The starting design is a nanobody modelled against a DUF4178 domain-containing protein from Halobacteria, with its CDR loops and part of its framework resting on a patch of strands, helices and loops. All structures and outcomes here are computational predictions, and no binding has been measured. Residues are numbered sequentially along each chain, not by an antibody scheme.

Target sequence: MQPTMSGTFRVLPGRDDGEWLFLDVESADPTYLPRSGHDAAGVADLEPGYRVDAAVEWRDDDPVVVDLDVRDGTLFEFVDGTDTVFEAAEETWLNARADNAGMNADVTYGTDGDANGVVYTFAEQGGERDLFAEFRDGVRPLDPLIARLAEGEEPPFEVFVIRPAAEPFVIVYLVIEKGGLLANTVRDTYDCPRADDAE

Starting nanobody: QVQLQESGGGLEQPGGSLRLSCATSGVIASTEQNGWYRQAPGKQRELVATFFIGVFDYYADFVEGRFTISRDNAKNTVYLQMNGLRPEDTAVYYCHAFFELPGDDFFDRYWGQGTQVTVSS

This is the structural model for those sequences.
């Protein structure tokens, strides 16, 4: 009898490029596992941001994914040290500064007048805290933001976590249409790598 | 309509404690984002703390670890626990929240009426 776990997880980068983090969507409990060597197919082909159902078995204290089902292909992108801040994020932050707020949020709209994203700005707290790394490393889960958007919009989404080099805040931009015009514009603006389309 | 109602203010001595409460009522009674602000006479309103449950918390530098924001979801109530009170903490304290509302700007902002905190010198 081997220890087992089943649940719904958000896929995040692990501690190195050979590892995934499975962050339990309900509990935020982390599980680190290698990207290869599993019974289930497709673990090596996951991308950050995917929401998966998985069953994991520990064999001699090594986690092995025995069942994997990708529920939606929401993508996370983590971009550190950007030179510029796009206008909607800057306005969201500047409006918060008028109230001396620690965070703010706003909806973005396409030229057709339809909502195409939600932008959050979160103030960095002084000292040794690193908010960008805490989002990337799953210390602060992003799932509450995604769940809120999913009440009105259908996943998958693209989620960009951006730290400007010279600003005291971190941006989380939830883009409603995966692979759409806005998402591709943000990727091009910040030179985000696109995942390969390999089978 | 959403309404925020503060309570728990009062007169306290330096080094004392107070617990402010902010009850939320109305059509949308639950929030994930809440904040506390304060305004002393003749000064601009300033942030004390901001909280987004599970995601984010932020405290103004002057708090210096003395205040804690928290939420009781069962009572739909947000708290500000204030310890180590100082005369310069004397102000009207306001609860703030923003909510995503259907059919509008997605985010509307709400303020309570304020509760007075006075710390004797």
């Amino acid at each position: 009898m081997q220890p087992t776990m089943s649940g719904t997880f958000r896929v995040l980068p692990g501690r190195d490029d050979g590892e995934w983090l499975f962050l339990d969507v309900e509990s935020a409990d982390p599980t680190y596992l290698p990207r290869s060597g599993h019974d289930a197919a497709g673990v090596a082909d996951l991308e950050p941001g995917y929401r998966v159902d998985a069953a994991v078995e520990w064999r001699d204290d090594d986690p092995v994914v025995v069942d994997l089902d990708v529920r939606d292909g929401t993508l996370f992108e983590f971009v550190d040290g950007t030179d510029t801040v796009f206008e909607a994020a800057e306005e969201t932050w500047l409006n918060a500064r008028a109230d001396n707020a620690g965070m703010n949020a706003d909806v973005t709209y396409g030229t057709d007048g339809d909502a195409n994203g939600v932008v959050y700005t979160f103030a960095e707290q002084g000292g040794e805290r690193d908010l960008f790394a805490e989002f990337r490393d799953g210390v602060r889960p992003l799932d509450p933001l995604i769940a809120r958007l999913a009440e009105g919009e259908e996943p998958p989404f693209e989620v960009f976590v951006i730290r400007p080099a010279a600003e005291p805040f971190v941006i989380v931009y939830l883009v409603i249409e995966k692979g759409g015009l806005l998402a591709n514009t943000v990727r091009d603006t910040y030179d985000c790598p696109r995942a390969d389309d390999a089978e | 309509q959403v309404q925020l109602q503060e309570s728990g203010g009062g007169l306290e001595q330096p080094g004392g404690s107070l617990r402010l409460s902010c009850a939320t009522s109305g059509v949308i009674a639950s929030t994930e984002q809440n904040g506390w602000y304060r305004q002393a006479p003749g000064k601009q309103r300033e942030l004390v703390a901001t909280f987004f449950i599970g995601v984010f918390d932020y405290y103004a530098d002057f708090v210096e670890g003395r205040f804690t924001i928290s939420r009781d979801n069962a009572k739909n109530t947000v708290y500000l626990q204030m310890n180590g009170l100082r005369p310069e903490d004397t102000a009207v304290y306001y609860c703030h929240a923003f909510f995503e509302l259907p059919g509008d700007d997605f985010f509307d902002r709400y303020w309570g009426q304020g509760t007075q905190v006075t710390v004797s010198s």

The binder's CDR2 sets F52, V55 and F56 against a hydrophobic surface that includes target M103, F122, L131, F135 and L145. In CDR3, F98 and F107 lie along the target strand around A105, and E100 forms a salt bridge with target R148. Framework residues Y37, R45 and L47 meet the target from D99 to A101. Each new design is made from the best design so far, and its mutations are kept only if it ranks better.

## Design 1: Y58Q

Y58Q, in CDR2, ranks far worse than the start. The tyrosine lies against target A123 and Q125, whereas glutamine only grazes Q125, and binder Y59 loses its backbone hydrogen bond to that residue. The broad ring probably steadies this edge of the interface.

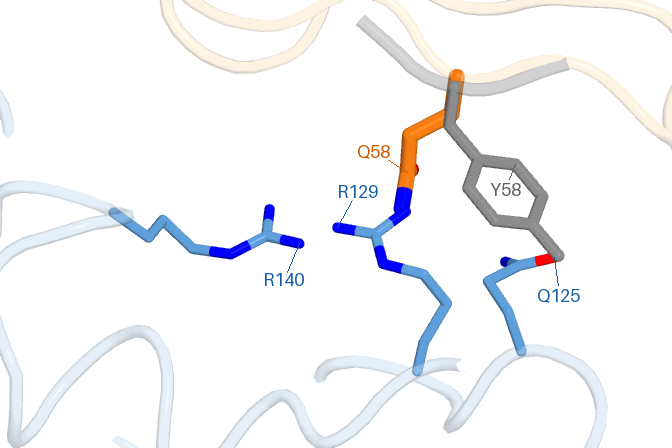
Y58Q near target Q125, R129 and R140, with the old side chain gray, the new one orange and target residues blue. These views use one predicted model apiece and draw its polar contacts as dashes; some don't hold up in repeat predictions, and the text doesn't count them.

## Design 2: F52K and F98W

Pairing F52K in CDR2 with F98W in CDR3 is predicted to be strongly deleterious. Both phenylalanines contact target M103, and the mutant cannot be placed reliably. A charge on a hydrophobic surface or an oversized ring could each be responsible.

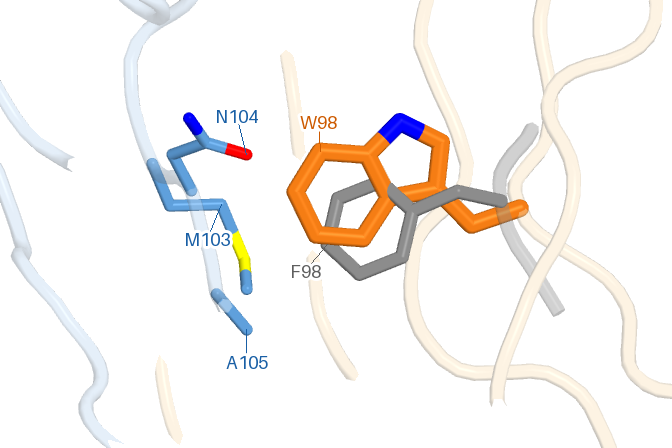
F98W beside target M103, N104 and A105.

## Design 3: F56L

With F56L in CDR2, the design ranks worse. Phenylalanine covers target G102, M103, F122 and L131, while leucine only brushes R140. The binder shifts and gains hydrogen bonds elsewhere, but its V55 leaves target F122, F135 and P144.

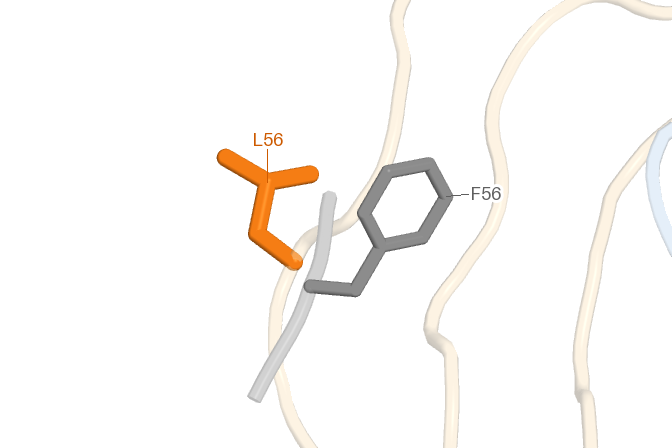
F56L, with no target residue close enough to draw.

## Design 4: Y58T

Y58T ranks far worse, and no dependable pose emerges. Threonine keeps a hydroxyl but presumably cannot span target A123 and Q125. As with glutamine, polarity seems a poor substitute for the ring.

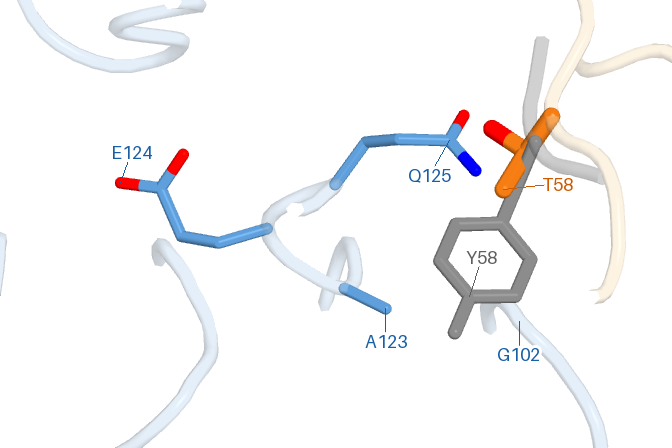
Y58T laid onto the earlier pose, with target G102, A123, E124 and Q125.

## Design 5: F56V

F56V is predicted to be deleterious. Valine finds no stable contact, the binder moves, and its V55 again loses target F122, F135 and P144. In the starting pose, a smaller aliphatic side chain apparently cannot replace this ring.

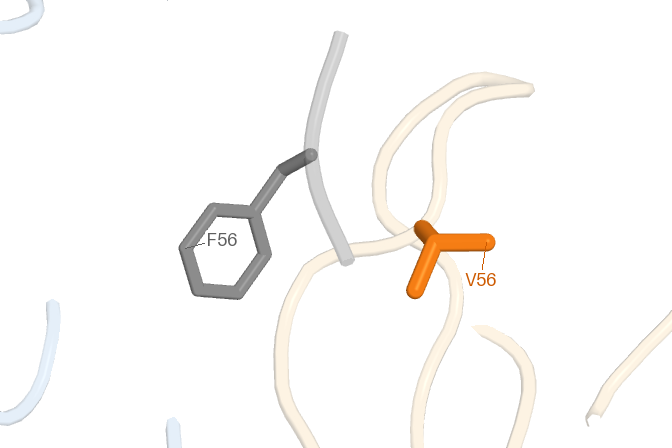
F56V, with no target residue within drawing range.

## Design 6: V55Y and F56G

Together, the CDR2 mutations V55Y and F56G rank far worse. Both original residues press on the hydrophobic surface around target F122, and the mutant's placement is uncertain. Tyrosine may crowd the site, while glycine removes a ring and may loosen the loop.

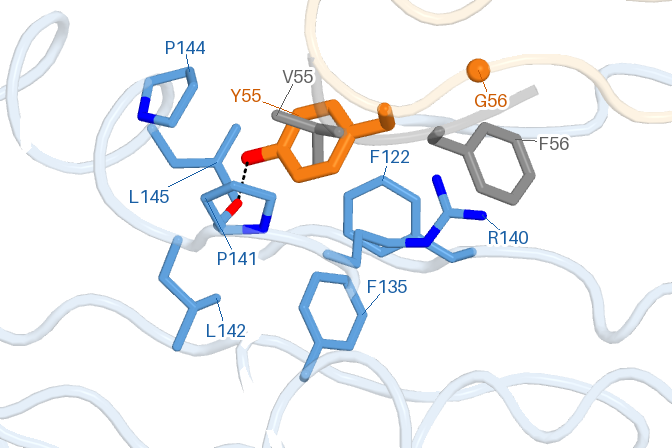
V55Y and F56G among target residues including F122, F135, P144 and L145.

## Design 7: E32Q and G54V

Combining E32Q in CDR1 with G54V in CDR2 ranks better, and both mutations are carried forward. Glutamate only skims target R148, but glutamine rests against target Y120 and hydrogen-bonds to it. Glycine hardly reaches target P141, whereas valine settles onto F122, F135 and L145.

The pose shifts, so that V54 takes over hydrophobic contacts from V55, while binder Q33 and Y37 gain hydrogen bonds to the target backbone. Better packing and new polar pairing may both help, though neither mutation is tested alone.

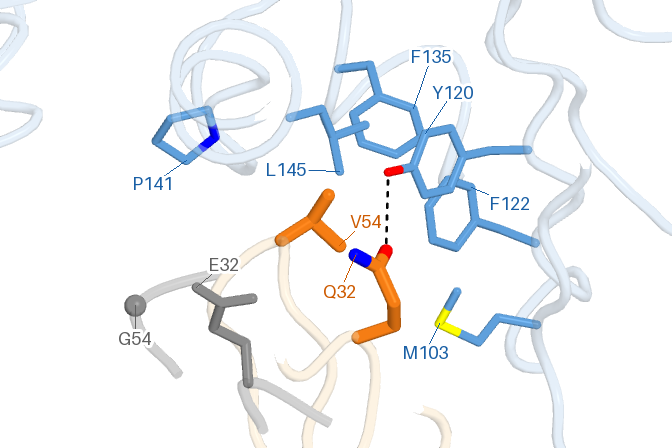
G54V and E32Q with target residues including Y120, F122, F135 and L145.

## Design 8: F56P

Against the new best design so far, F56P ranks far worse. F56 now lies on target Q125 and R140, and proline holds neither. Binder Q33 and Y37 also lose their hydrogen bonds to the target backbone, suggesting a disturbance beyond CDR2.

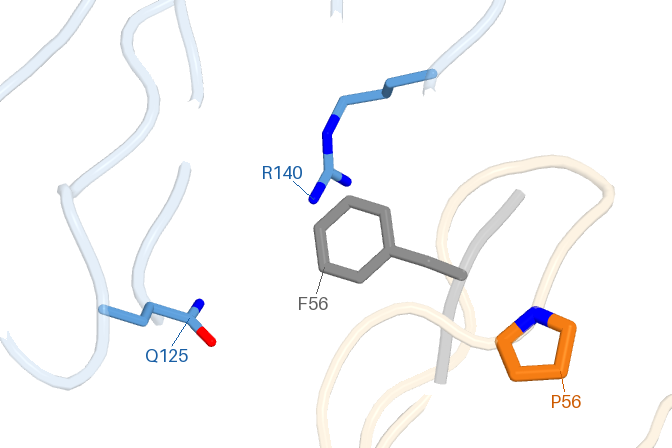
F56P beside target Q125 and R140.

## Design 9: F56L and R109N

F56L with R109N in CDR3 is predicted to be strongly deleterious. Arginine hydrogen-bonds to target N104 and the backbone of M103, which the shorter asparagine may not reach. The mutant has no reliable pose, and losing the ring at binder position 56 could also contribute.

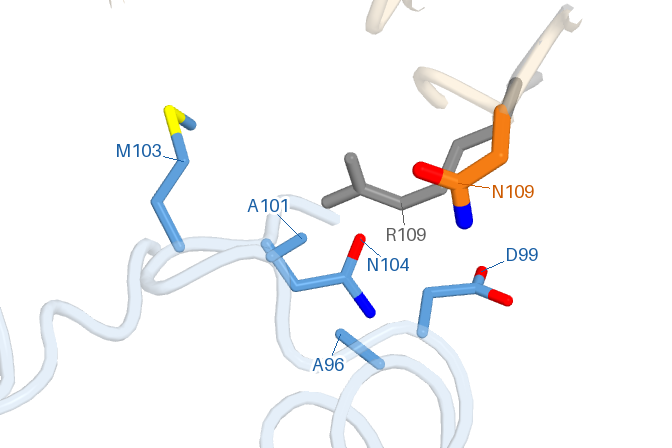
R109N laid onto the earlier pose, near target D99, M103 and N104.

## Design 10: A29L and S30E

The CDR1 pair A29L and S30E ranks worse. Serine sits against target R148, with alanine at its fringe. Leucine makes no lasting contact, and glutamate scarcely meets the arginine despite its opposite charge. The binder shifts, losing hydrogen bonds from its Q32, Q33 and Y37.

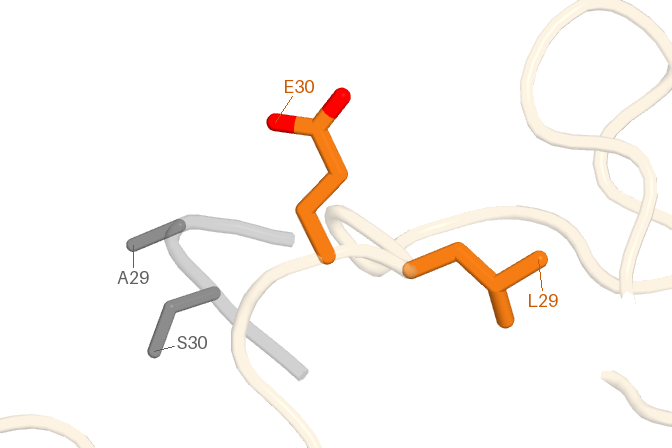
S30E and A29L, with no target residue near enough to show.

## Design 11: F52I

F52I is predicted to be beneficial and joins the best design so far. Isoleucine touches the same target residues as phenylalanine: G102, M103 and F122. The gains are nearby, where binder V54 adds target P144 and binder V55 adds F122 and L131. The smaller hydrophobic side chain may let CDR2 seat more closely.

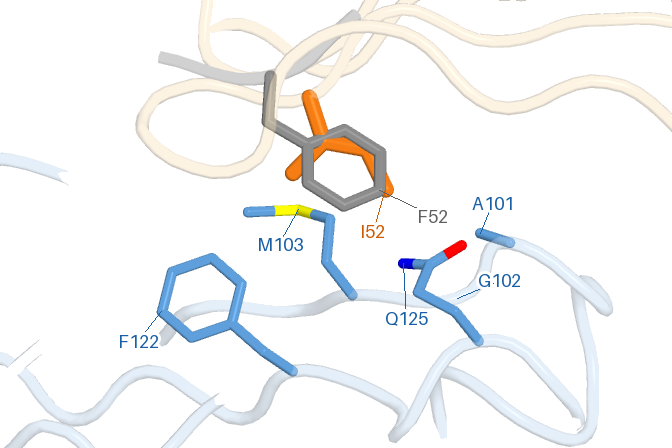
F52I with target residues including G102, M103 and F122.

## Design 12: Q33S

In CDR1, Q33S ranks worse. Serine still contacts target M103 but lacks glutamine's hydrogen bond to the backbone of target A101, probably because it is too short.

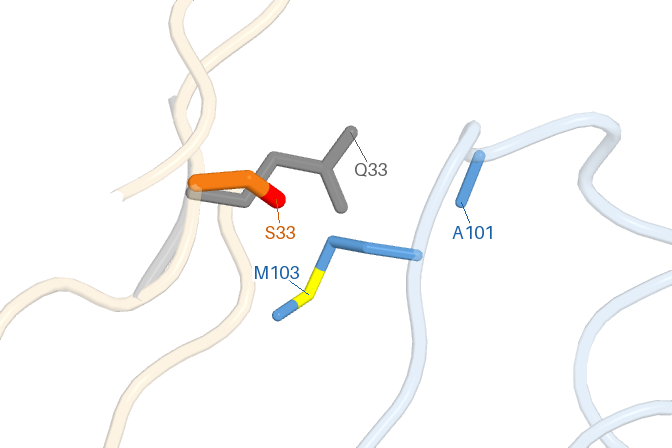
Q33S beside target A101 and M103.

## Design 13: I53L and F56P

The design carrying I53L and F56P in CDR2 ranks far worse. Leucine keeps isoleucine's contacts with target P144 and L145, and position 56 stays at the margin of target R140. Binder V54, however, loses target F122, F135 and L145, so the pair probably reshapes the loop.

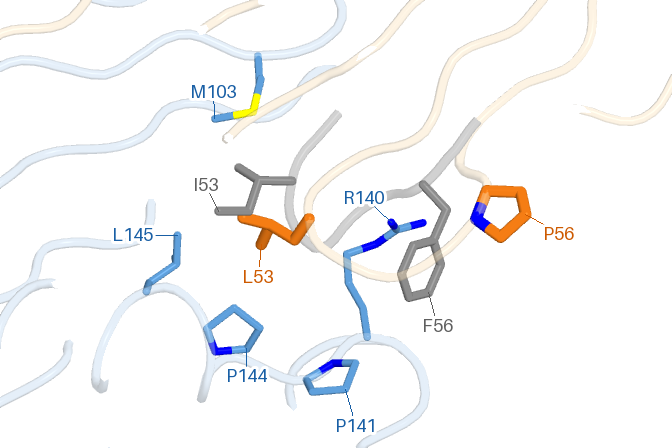
I53L and F56P with target residues including R140, P144 and L145.

## Design 14: S30Y and F56P

S30Y together with F56P is predicted to be deleterious. Tyrosine makes less contact with target R148 than serine does. Proline leans on target R140, but binder V55 loses its backbone hydrogen bond to that residue. Either loss could matter.

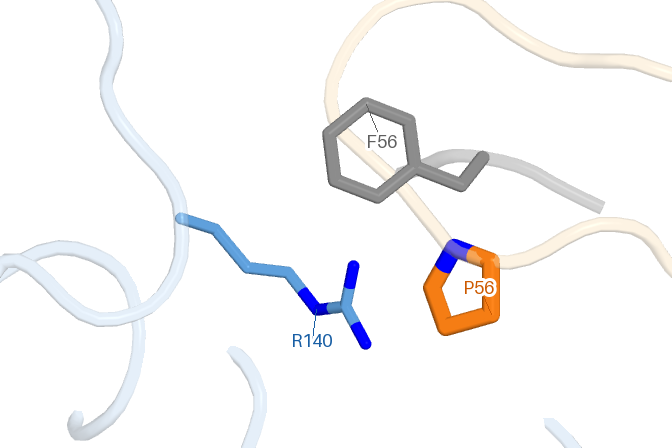
F56P beside target R140.

## Design 15: I52T and I53T

Making I52T and I53T together gives a design that ranks far worse. T52 keeps target M103 but loses G102 and F122, while T53 loses L145 and only grazes P144. Threonine is branched like isoleucine but smaller and polar, which likely suits this hydrophobic surface poorly.

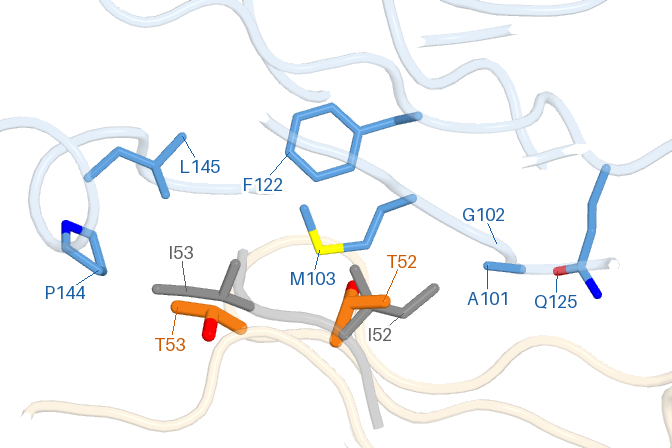
I52T and I53T with target residues including M103, F122, P144 and L145.

## Design 16: S30Y and F106K

S30Y with F106K in CDR3 is predicted to be roughly neutral and is not kept. Here tyrosine lies against target R148 and hydrogen-bonds to E151. Lysine gives up phenylalanine's faint contact with target V107. The effects may both be small, or they may cancel.

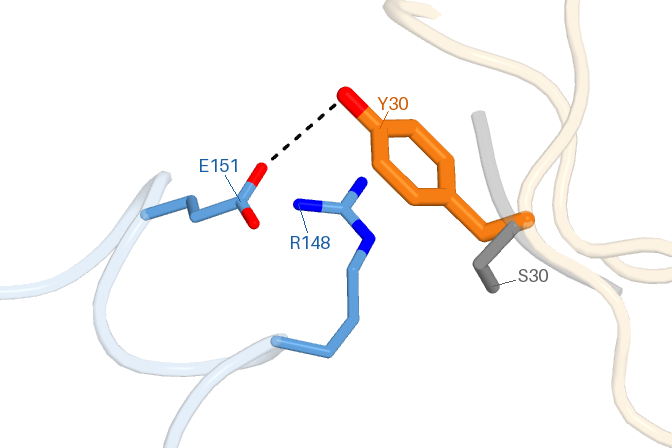
S30Y with target R148 and E151.

## Design 17: D104Y and F107Y

The CDR3 mutations D104Y and F107Y rank worse. Aspartate hardly meets target Y109, but phenylalanine covers target A105, D106, V107 and V118. Neither tyrosine keeps a stable contact, and the pose shifts. Losing the F107 packing is the likelier cause, though the pair cannot establish that.

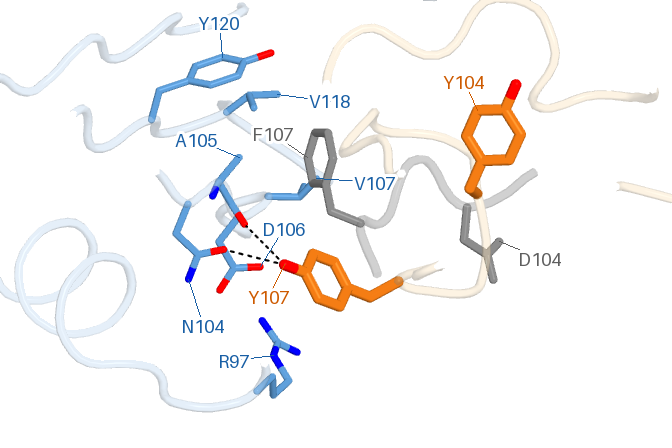
F107Y and D104Y with target residues including A105, D106, V107 and V118.

## Design 18: F56P

F56P alone now ranks about the same as the best design so far and is not kept. Phenylalanine only brushes target R140, while proline rests on R129 and R140, perhaps offsetting the backbone hydrogen bond lost from binder V55. The same mutation ranks far worse in design 8, before F52I, so its effect depends on the rest of the loop.

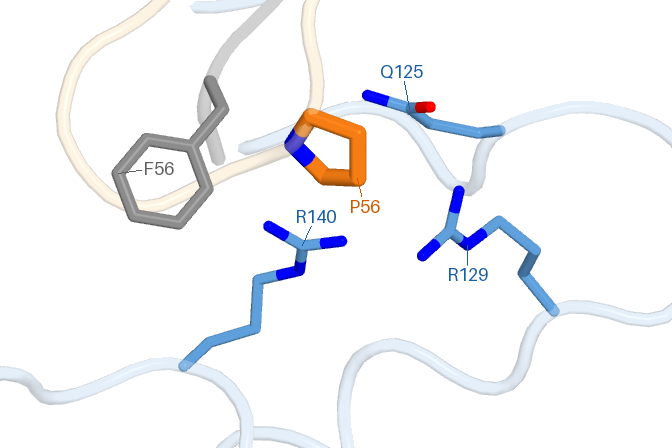
F56P with target Q125, R129 and R140.

## The best design overall

Design 11, carrying E32Q, F52I and G54V, ranks far better than the start and has a confidently predicted interface.

Final nanobody: QVQLQESGGGLEQPGGSLRLSCATSGVIASTQQNGWYRQAPGKQRELVATFIIVVFDYYADFVEGRFTISRDNAKNTVYLQMNGLRPEDTAVYYCHAFFELPGDDFFDRYWGQGTQVTVSS

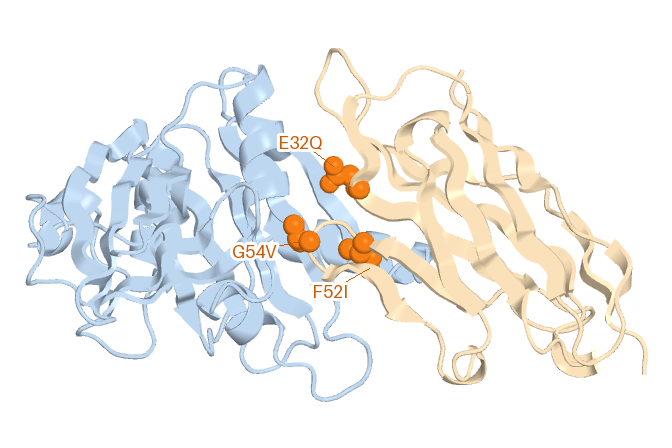
The final complex, with the target pale blue, the binder pale orange and the mutated side chains as orange spheres.

## What this target wants from a binder

The predictions favor compact, branched hydrophobic side chains in CDR2, where I52, I53, V54 and V55 cover target M103, F122, L131, F135, P144 and L145. Around that core, they favor keeping aromatic rings: binder Y58 on target Q125, and binder F98 and F107 along the target strands. The polar contacts appear to need reach, with binder Q32 bonding to target Y120, Q33 to the A101 backbone, R109 to M103 and N104, and E100 to R148.

The predictions argue against polar or charged residues in the CDR2 core, replacing Y58 with a smaller polar residue, shortening Q33, or disturbing the packing of F107. Binder position 56 prefers phenylalanine in the starting pose, and tolerates proline only with I52 in place, with no predicted gain.